Student: How does a binder grip a surface where aromatic rings sit beside both positive and negative charges? That is the problem on this DUF1284 domain-containing protein from Alphaproteobacteria, and the starting design is an 82-residue minibinder.

Target: MPVRLRGHHFLCILTYRGYGYTPAFVANMTGIVADIGRGRPIELIEGPDAICGGLSEEDRRACNHDCGQADTRELDRLAVEEVGGLLGTDFSGLIEIDADKVARMRAAFAGRAIRSACRRCPWSEFCTEIAAEGFARTKLFPPDA

Starting binder: QSIDPAKRANLSEDAQDFQEDLLRNIEKFMRRVRRLNPAAFAAAEALRREAFGVGSDDELFAVLRGLFALKEIVREQEEANQ

Computed backbone of the complex, before any changes:
């Protein structure tokens, strides 16, 4: 089964350090990131994805997070456009994210070339600092491993 | 105020690292709002004190959620003023 990801979550996996909104979110995200790191294919989807599924309705209210809103779908469109341009893909079919692609995406992320989708993300400043630290302690193809 | 080593030892390794990241993020937010939003500054100062004193991953998650809720309130206020 492929990992089902929405557009802006292609960015979130680059900076994931094993922490998030809730323990349940962390357990889910860590598993998804591990699957991607082992080479599981990815299917781009519209709307809430496997990562969104780690948050209950109550957790979404507590974290002020709404996966279904039009603003969030626009962030997905921006991320797909920018990452697709970078990688030379239209996201048709299944995609594999390997260490080389992650390194290319991280370089563009650090240079702010693919971060239009981050403009309203509450994690944005955390992710900026993670990039400034060379993506140290990230879980997907960690550069310090 | 500084991190209490005995309480820090109760955190998972990832949470120990995140506690430091969270404190830096709160401090940066405090500098940003200091002059423009005294109520948000005071609330962030309280969150910072809580972040120093966490003794479990659950307490750290609660500080994070509090910070995100505060940042959203400030963002909504800023948009309303446009």
């Amino acid at each position: 089964m492929p990992v089902r990801l929405r557009g802006h979550h292609f960015l979130c996996i680059l900076t994931y350090r094993g922490y998030g909104y809730t323990p349940a979110f962390v357990a889910n995200m860590t598993g998804i990131v591990a699957d991607i790191g082992r080479g599981r294919p990815i299917e781009l989807i519209e709307g809430p994805d496997a990562i969104c599924g780690g948050l209950s309705e109550e957790d979404r209210r507590a974290c002020n997070h709404d996966c279904g809103q039009a603003d969030t779908r626009e962030l997905d469109r921006l991320a797909v456009e920018e990452v697709g341009g970078l990688l030379g893909t239209d996201f048709s079919g299944l995609i594999e994210i390997d260490a080389d692609k992650v390194a290319r995406m991280r370089a563009a992320f650090a240079g702010r070339a693919i971060r239009s989708a981050c403009r309203r993300c509450p994690w944005s400043e955390f992710c900026t600092e993670i990039a400034a630290e060379g993506f140290a302690r990230t879980k997907l193809f960690p550069p310090d491993a | 105020q500084s991190i209490d080593p005995a309480k820090r030892a109760n955190l998972s390794e990832d949470a120990q690292d995140f506690q430091e990241d969270l404190l830096r993020n709160i401090e940066k937010f405090m500098r940003r709002v200091r002059r423009l939003n005294p109520a948000a500054f005071a609330a962030a100062e309280a969150l910072r004190r809580e972040a120093f004193g966490v003794g479990s991953d659950d307490e750290l998650f609660a500080v994070l959620r509090g910070l995100f809720a505060l940042k959203e309130i400030v963002r909504e206020q800023e948009e309303a003023n446009q």

Tutor: It has to cover the rings without stranding the charges. The target offers a loop from Arg17 to Thr22, nonpolar Pro23, Val26, Trp123 and Phe126, acidic Glu125, Glu129 and Glu133, and basic Arg120, Arg137 and Lys139. The binder faces them with helices 2 and 4. All structures and binding effects here are computed estimates that only experiments could confirm. Each candidate carries mutations in the binder and is compared with the reference, the best design so far.

Student: What does p.Asp14Tyr do on helix 2?

Tutor: It is predicted to impair binding. Asp14 forms a salt bridge with the target's Lys139, whereas tyrosine only grazes target Gly18 and Tyr19. That light touch probably cannot repay the lost charge pair, and the starting design remains the reference.

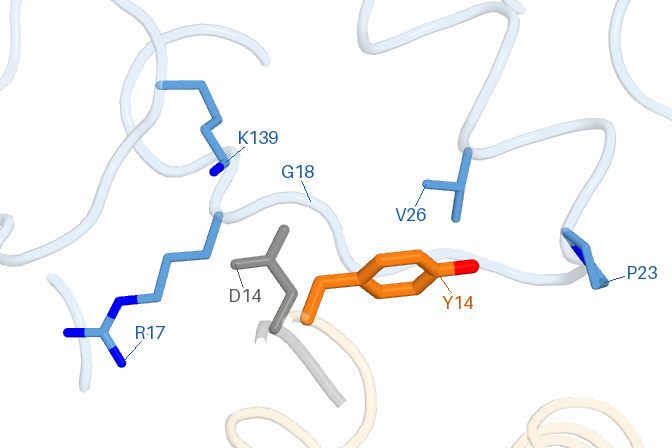
p.Asp14Tyr near target Gly18 and Lys139, with the old side chain gray, the new one orange and target residues blue. Only one of the repeated predictions is pictured each time, with dashes for its possible hydrogen bonds; only those that persist from model to model count as bonds in the text.

Student: And p.Asn25His + p.Phe61Tyr + p.Glu72Ala?

Tutor: This candidate is predicted to bind more tightly and becomes the reference. On helix 2, Asn25 meets only the target's Phe126, while histidine also reaches Glu125 and hydrogen-bonds to Glu129. On helix 4, Tyr61 keeps a ring against target Tyr19, Thr22, Pro23 and Val26. Ala72 still touches target Asn64, without the glutamate's hydrogen bond. Histidine plausibly suits a spot that is both aromatic and acidic, but no single mutation can take the credit.

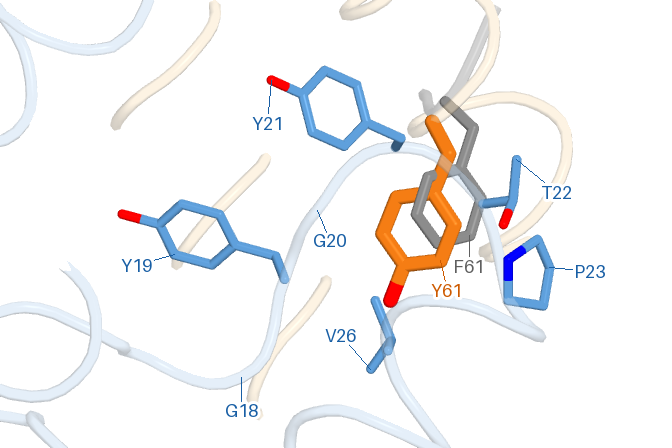
p.Phe61Tyr beside the target stretch from Gly18 to Pro23, and Val26.

Student: What about p.Tyr61Leu?

Tutor: Binding is predicted to be weaker, so Tyr61 stays. Leucine keeps contact with the target's Thr22 and Pro23 but loses Tyr19 and Val26. A broad, flat ring seems to span this patch better than a shorter, branched chain.

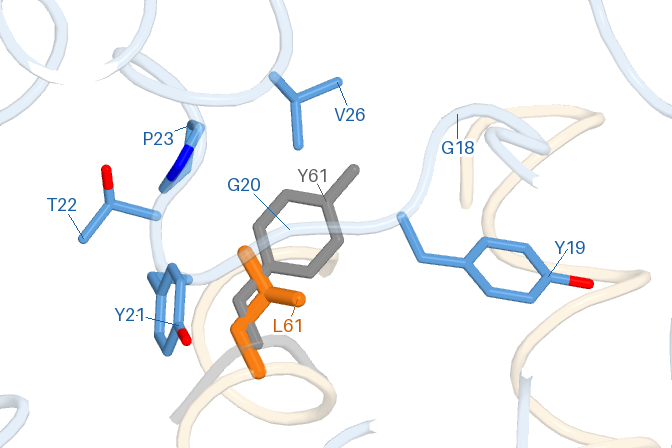
p.Tyr61Leu with target Tyr19, Thr22, Pro23 and Val26.

Student: How does p.Asp58Ala fare, nearby on helix 4?

Tutor: It brings a predicted gain and is carried forward. Both side chains rest against the target's Pro23, and the binder's Tyr61 now also reaches target Gly20. A small methyl group probably suits proline's nonpolar ring better than a carboxylate, which is costly to strip of water.

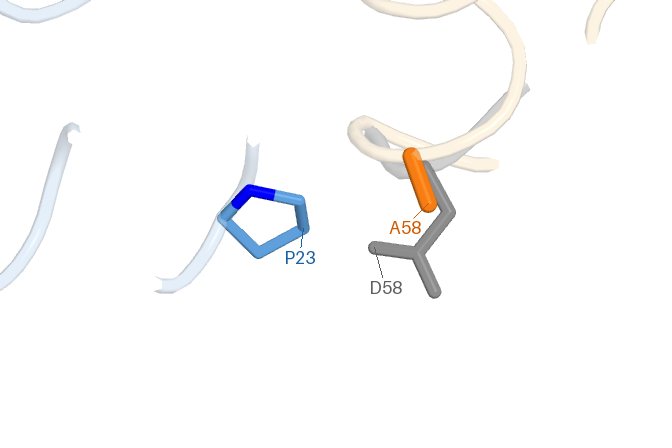
p.Asp58Ala next to target Pro23.

Student: Suppose we take p.Arg32Phe + p.Leu64Ala.

Tutor: The pair is predicted to be tolerated, with little change, and the reference stands. Arg32 on helix 2 gives up its salt bridge to target Glu125, and Leu64 on helix 4 its contacts with target Gly20, Trp123 and Phe126. Neither replacement holds a lasting contact. The binder's Phe18 gains contact with Trp123, which may compensate, but the contacts don't fully explain the result.

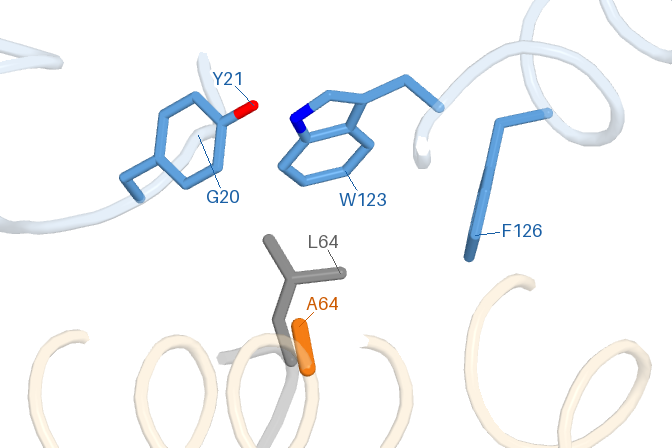
p.Leu64Ala facing target Gly20, Tyr21, Trp123 and Phe126.

Student: What happens with p.Leu22Met + p.Ala58Ile + p.Arg65Asn?

Tutor: They are predicted to be severely damaging and are dropped. Binder position 22 only brushes target Phe126 either way, and Ile58 sits more loosely on Pro23 than alanine does. Asn65, on helix 4, preserves arginine's hydrogen bond to the backbone of target Tyr21 but no longer lies against that residue or Cys63. The binder's Arg24 and His25 also lose their polar bonds to Glu129, so the harm may be spread across both helices.

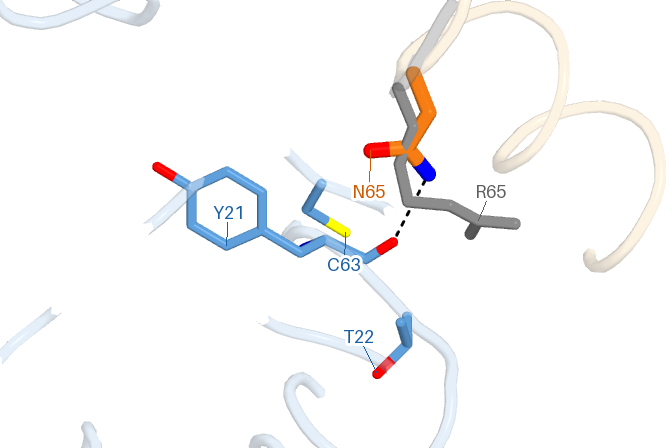
p.Arg65Asn with target Tyr21, Thr22 and Cys63.

Student: And p.His25Ile + p.Tyr61Trp + p.Leu64Met?

Tutor: This candidate is predicted to bind far worse, leaving the reference as it is. Ile25 keeps histidine's neighbours but cannot hydrogen-bond to target Glu129. Trp61 gains a hydrogen bond to the backbone of target Gly20 yet loses Tyr19 and Val26, while Met64 trades target Gly20 and Phe126 for Tyr21. The larger ring may fit the patch poorly, though the blame cannot be divided.

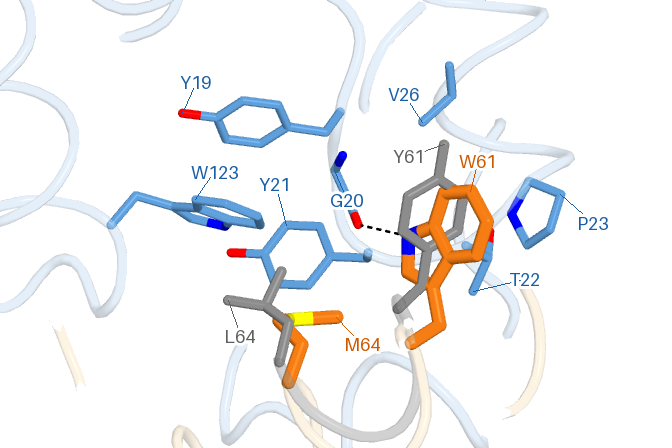
p.Tyr61Trp + p.Leu64Met among target Tyr19, Gly20, Tyr21, Val26 and Trp123.

Student: On helix 2, what of p.Asp17Gly + p.Asp21Glu?

Tutor: Together they are predicted to improve binding, and this becomes the reference. Gly17 surrenders the aspartate's salt bridge to target Arg137. Glu21 keeps Asp21's bridges to the target's Arg17 and Arg137, now also nestling against Arg17 and Tyr19 and hydrogen-bonding to that tyrosine. The extra methylene may give a closer fit, even with the like charge of target Glu129 still nearby, but the two effects aren't separated.

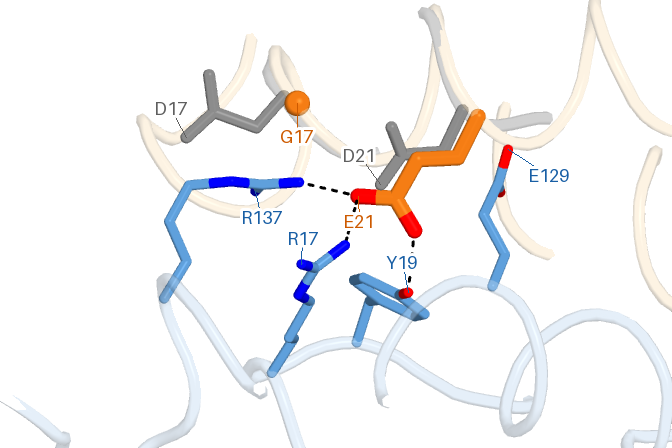
p.Asp17Gly + p.Asp21Glu with target Arg17, Tyr19, Glu129 and Arg137.

Student: How about p.Lys28Arg + p.Arg65Lys?

Tutor: Predicted binding is about level, so neither is kept. Lys28 on helix 2 hardly reaches target Glu125, whereas arginine forms a salt bridge with Glu129. Lys65 loses the hydrogen bond to the backbone of target Tyr21 but still lies along that residue, swaps Thr22 for Cys63 and pairs with Asp59. The binder's Glu79 loses its bridge to target Arg120, and the changes may simply cancel.

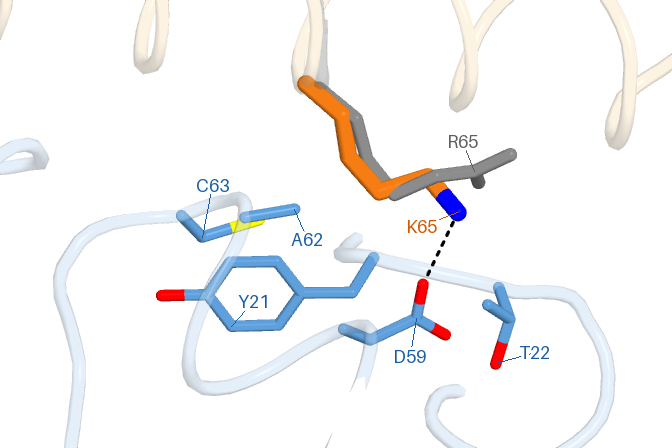
p.Arg65Lys near target Tyr21, Thr22, Asp59 and Cys63.

Student: And p.Lys28Gln + p.Tyr61Phe + p.Arg75Lys?

Tutor: These are predicted to be tolerated, without displacing the reference. Gln28 loses what was only a faint contact, and Lys75 on helix 4 remains a positive charge near target Arg120. Phe61 lets go of target Gly20 and Tyr21 but still covers Tyr19, Thr22, Pro23 and Val26. That suggests the ring matters more than its hydroxyl.

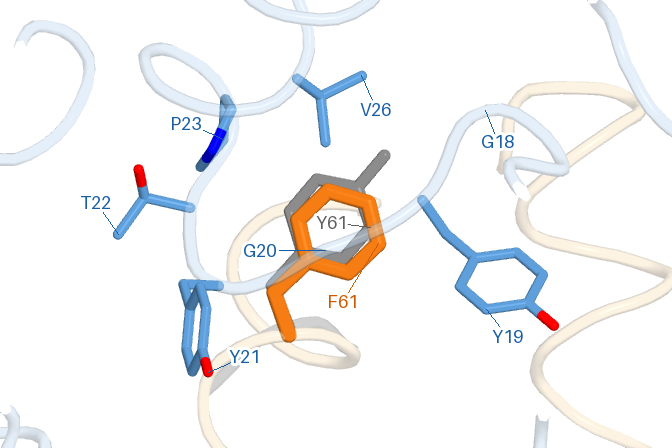
p.Tyr61Phe against target Tyr19, Thr22, Pro23 and Val26.

Student: What comes of p.Glu21Thr + p.Phe68His + p.Ala69Val?

Tutor: A predicted loss, so they are set aside. Thr21 touches target Phe126 but forfeits the bridges to Arg17 and Arg137 and the hydrogen bond to Tyr19. On helix 4, His68 retains target Tyr21, Pro122 and Trp123 but loses Phe126, and Val69, like alanine, only skims the area around target Ala62. Either the missing charge or the smaller, more polar ring could be responsible.

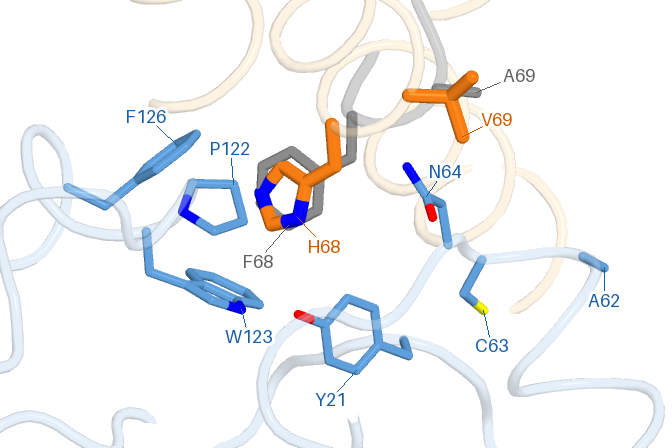
p.Phe68His + p.Ala69Val with target Tyr21, Ala62, Pro122, Trp123 and Phe126.

Student: Further along helix 4, what about p.Ala72Thr + p.Glu76Arg?

Tutor: The predicted effect is neutral, and the reference holds. Thr72 sits more firmly against the target's Asn64 than alanine does, and Arg76 just reaches it where glutamate has no stable partner. Binder Glu79 again loses its bridge to target Arg120. This edge of the interface appears forgiving.

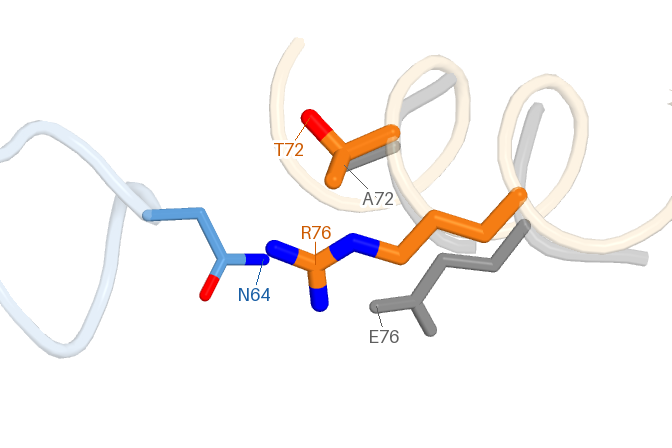
p.Ala72Thr + p.Glu76Arg beside target Asn64.

Student: What does p.Asp14Arg + p.Phe18Tyr + p.Arg24His do?

Tutor: It is predicted to impair binding greatly and is not adopted. All three lie on helix 2. Arg14 leans on target Tyr19 instead of Gly18 and cannot pair with Lys139. Tyr18 keeps phenylalanine's contacts with target Tyr19 and Trp123 but loses Phe126. His24 gives up arginine's bridges to target Glu129 and Glu133. Charge pairing and aromatic contact suffer together, so either could contribute.

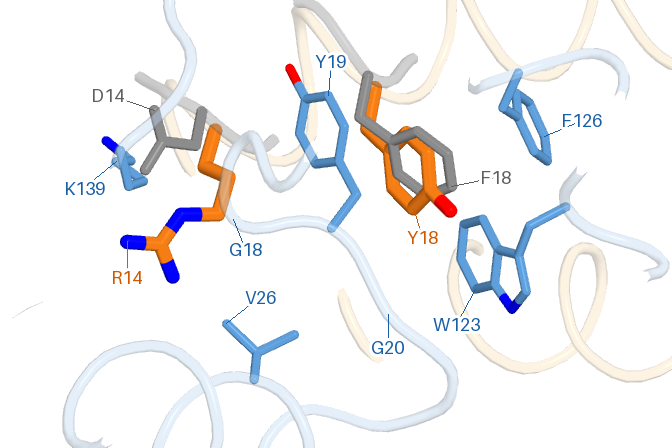
p.Asp14Arg + p.Phe18Tyr with target Gly18, Tyr19, Trp123, Phe126 and Lys139.

Student: And p.Phe18Met + p.Glu21Asp + p.Lys28Arg?

Tutor: Binding is predicted to be much weaker, and the reference stays. Met18 touches only the target's Tyr19, abandoning Trp123 and Phe126. Asp21 keeps the arginine bridges and the hydrogen bond to Tyr19, though it fits less snugly against target Arg17, and Arg28 again pairs with Glu129. Since the reference charges at position 21 remain paired, the lost ring is a likely culprit, though not an isolated one.

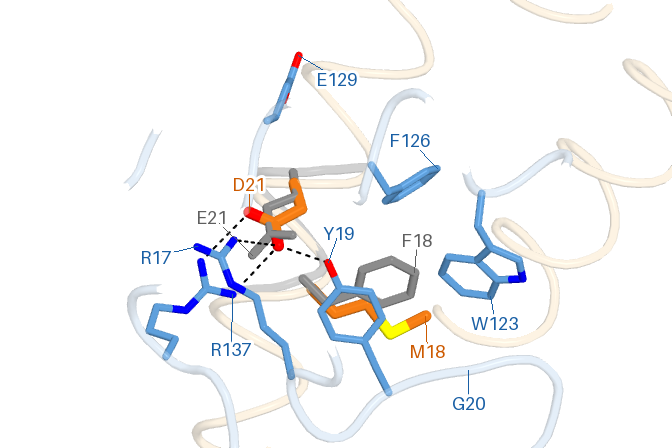
p.Phe18Met + p.Glu21Asp with target Arg17, Tyr19, Trp123, Phe126 and Arg137.

Student: What about p.Phe18Tyr + p.Arg65Glu?

Tutor: The predicted loss is large, and both are discarded. Tyr18 again misses target Phe126, perhaps because a hydroxyl is awkward among these rings. Glu65 touches target Ala62, losing arginine's backbone hydrogen bond to Tyr21 and its contacts with Tyr21 and Thr22. It also puts a negative charge where lysine could pair with target Asp59. Both mutations may hurt.

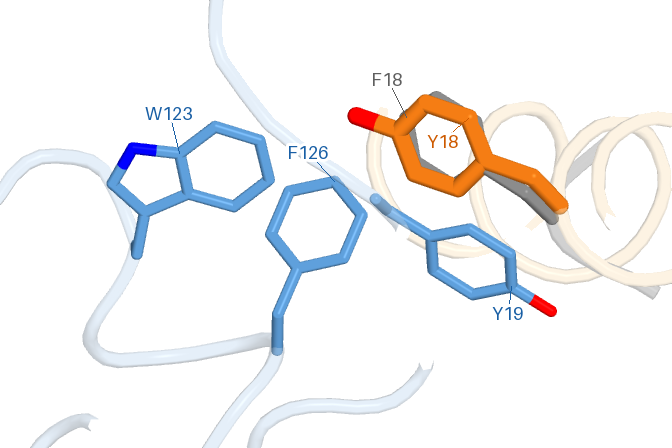
p.Phe18Tyr among target Tyr19, Trp123 and Phe126.

Student: And p.Asp14Gln + p.Phe18Ile + p.Glu21Gln?

Tutor: This candidate is predicted to bind far more weakly and is not kept. Gln14 still touches target Gly18 but has no charge for Lys139. Ile18 reaches only Tyr19 of the target's rings. Gln21 hydrogen-bonds to target Tyr19 and Glu129 and touches Phe126, but loses the bridges to Arg17 and Arg137. Neutral amides apparently do not make up for the missing acids and ring.

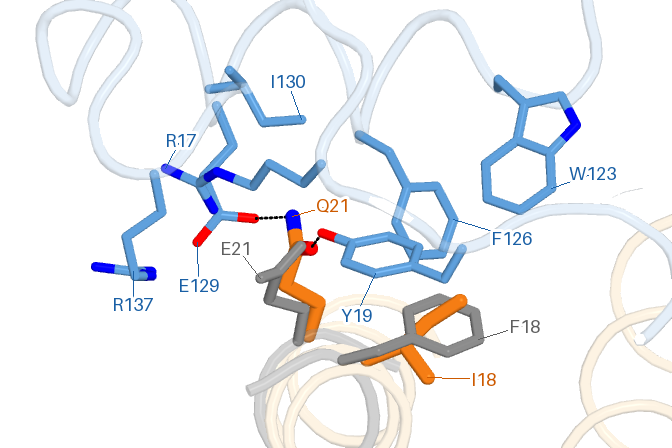
p.Phe18Ile + p.Glu21Gln with target Arg17, Tyr19, Trp123, Phe126, Glu129 and Arg137.

Student: Which design comes out best overall?

Tutor: The one carrying p.Asp17Gly + p.Asp21Glu + p.Asn25His + p.Asp58Ala + p.Phe61Tyr + p.Glu72Ala. It is predicted to bind far better than the starting design, and its interface is modelled with confidence.

Final binder: QSIDPAKRANLSEDAQGFQEELLRHIEKFMRRVRRLNPAAFAAAEALRREAFGVGSDAELYAVLRGLFALKAIVREQEEANQ

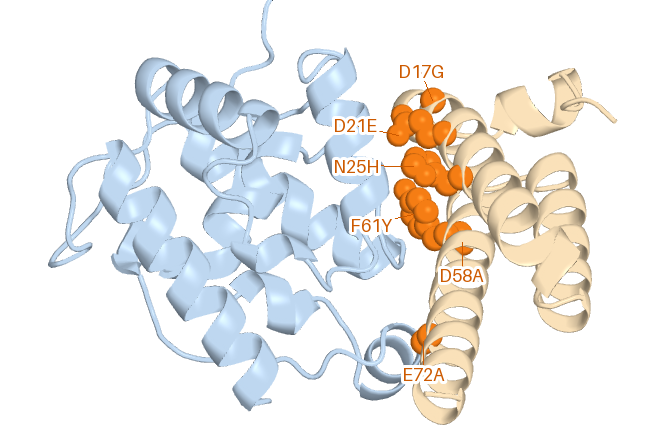
The whole final complex, with the target pale blue, the binder pale orange and side chains that differ from the start as orange spheres.

Student: So what does this target want from a binder?

Tutor: The predictions favor an aromatic centre bordered by matched charges. Binder Phe18 and Phe68 meet the target's Trp123 and Phe126, tyrosine or phenylalanine at binder position 61 spans target Tyr19 to Val26, and small, uncharged Ala58 suits Pro23. Around them, the binder's Asp14 pairs with Lys139, Glu21 with Arg17 and Arg137, and Arg24 with Glu129 and Glu133, while His25 hydrogen-bonds to Glu129. Binder position 65 seems to suit a long, basic side chain along target Tyr21, and positions 28, 72 and 76 look more flexible.

The predictions argue against tyrosine at binder position 14 and leucine at 61. They also disfavor replacing Phe18, removing the acid at 21, and putting tryptophan at 61 or asparagine or glutamate at 65, although those warnings rest only on combined mutations.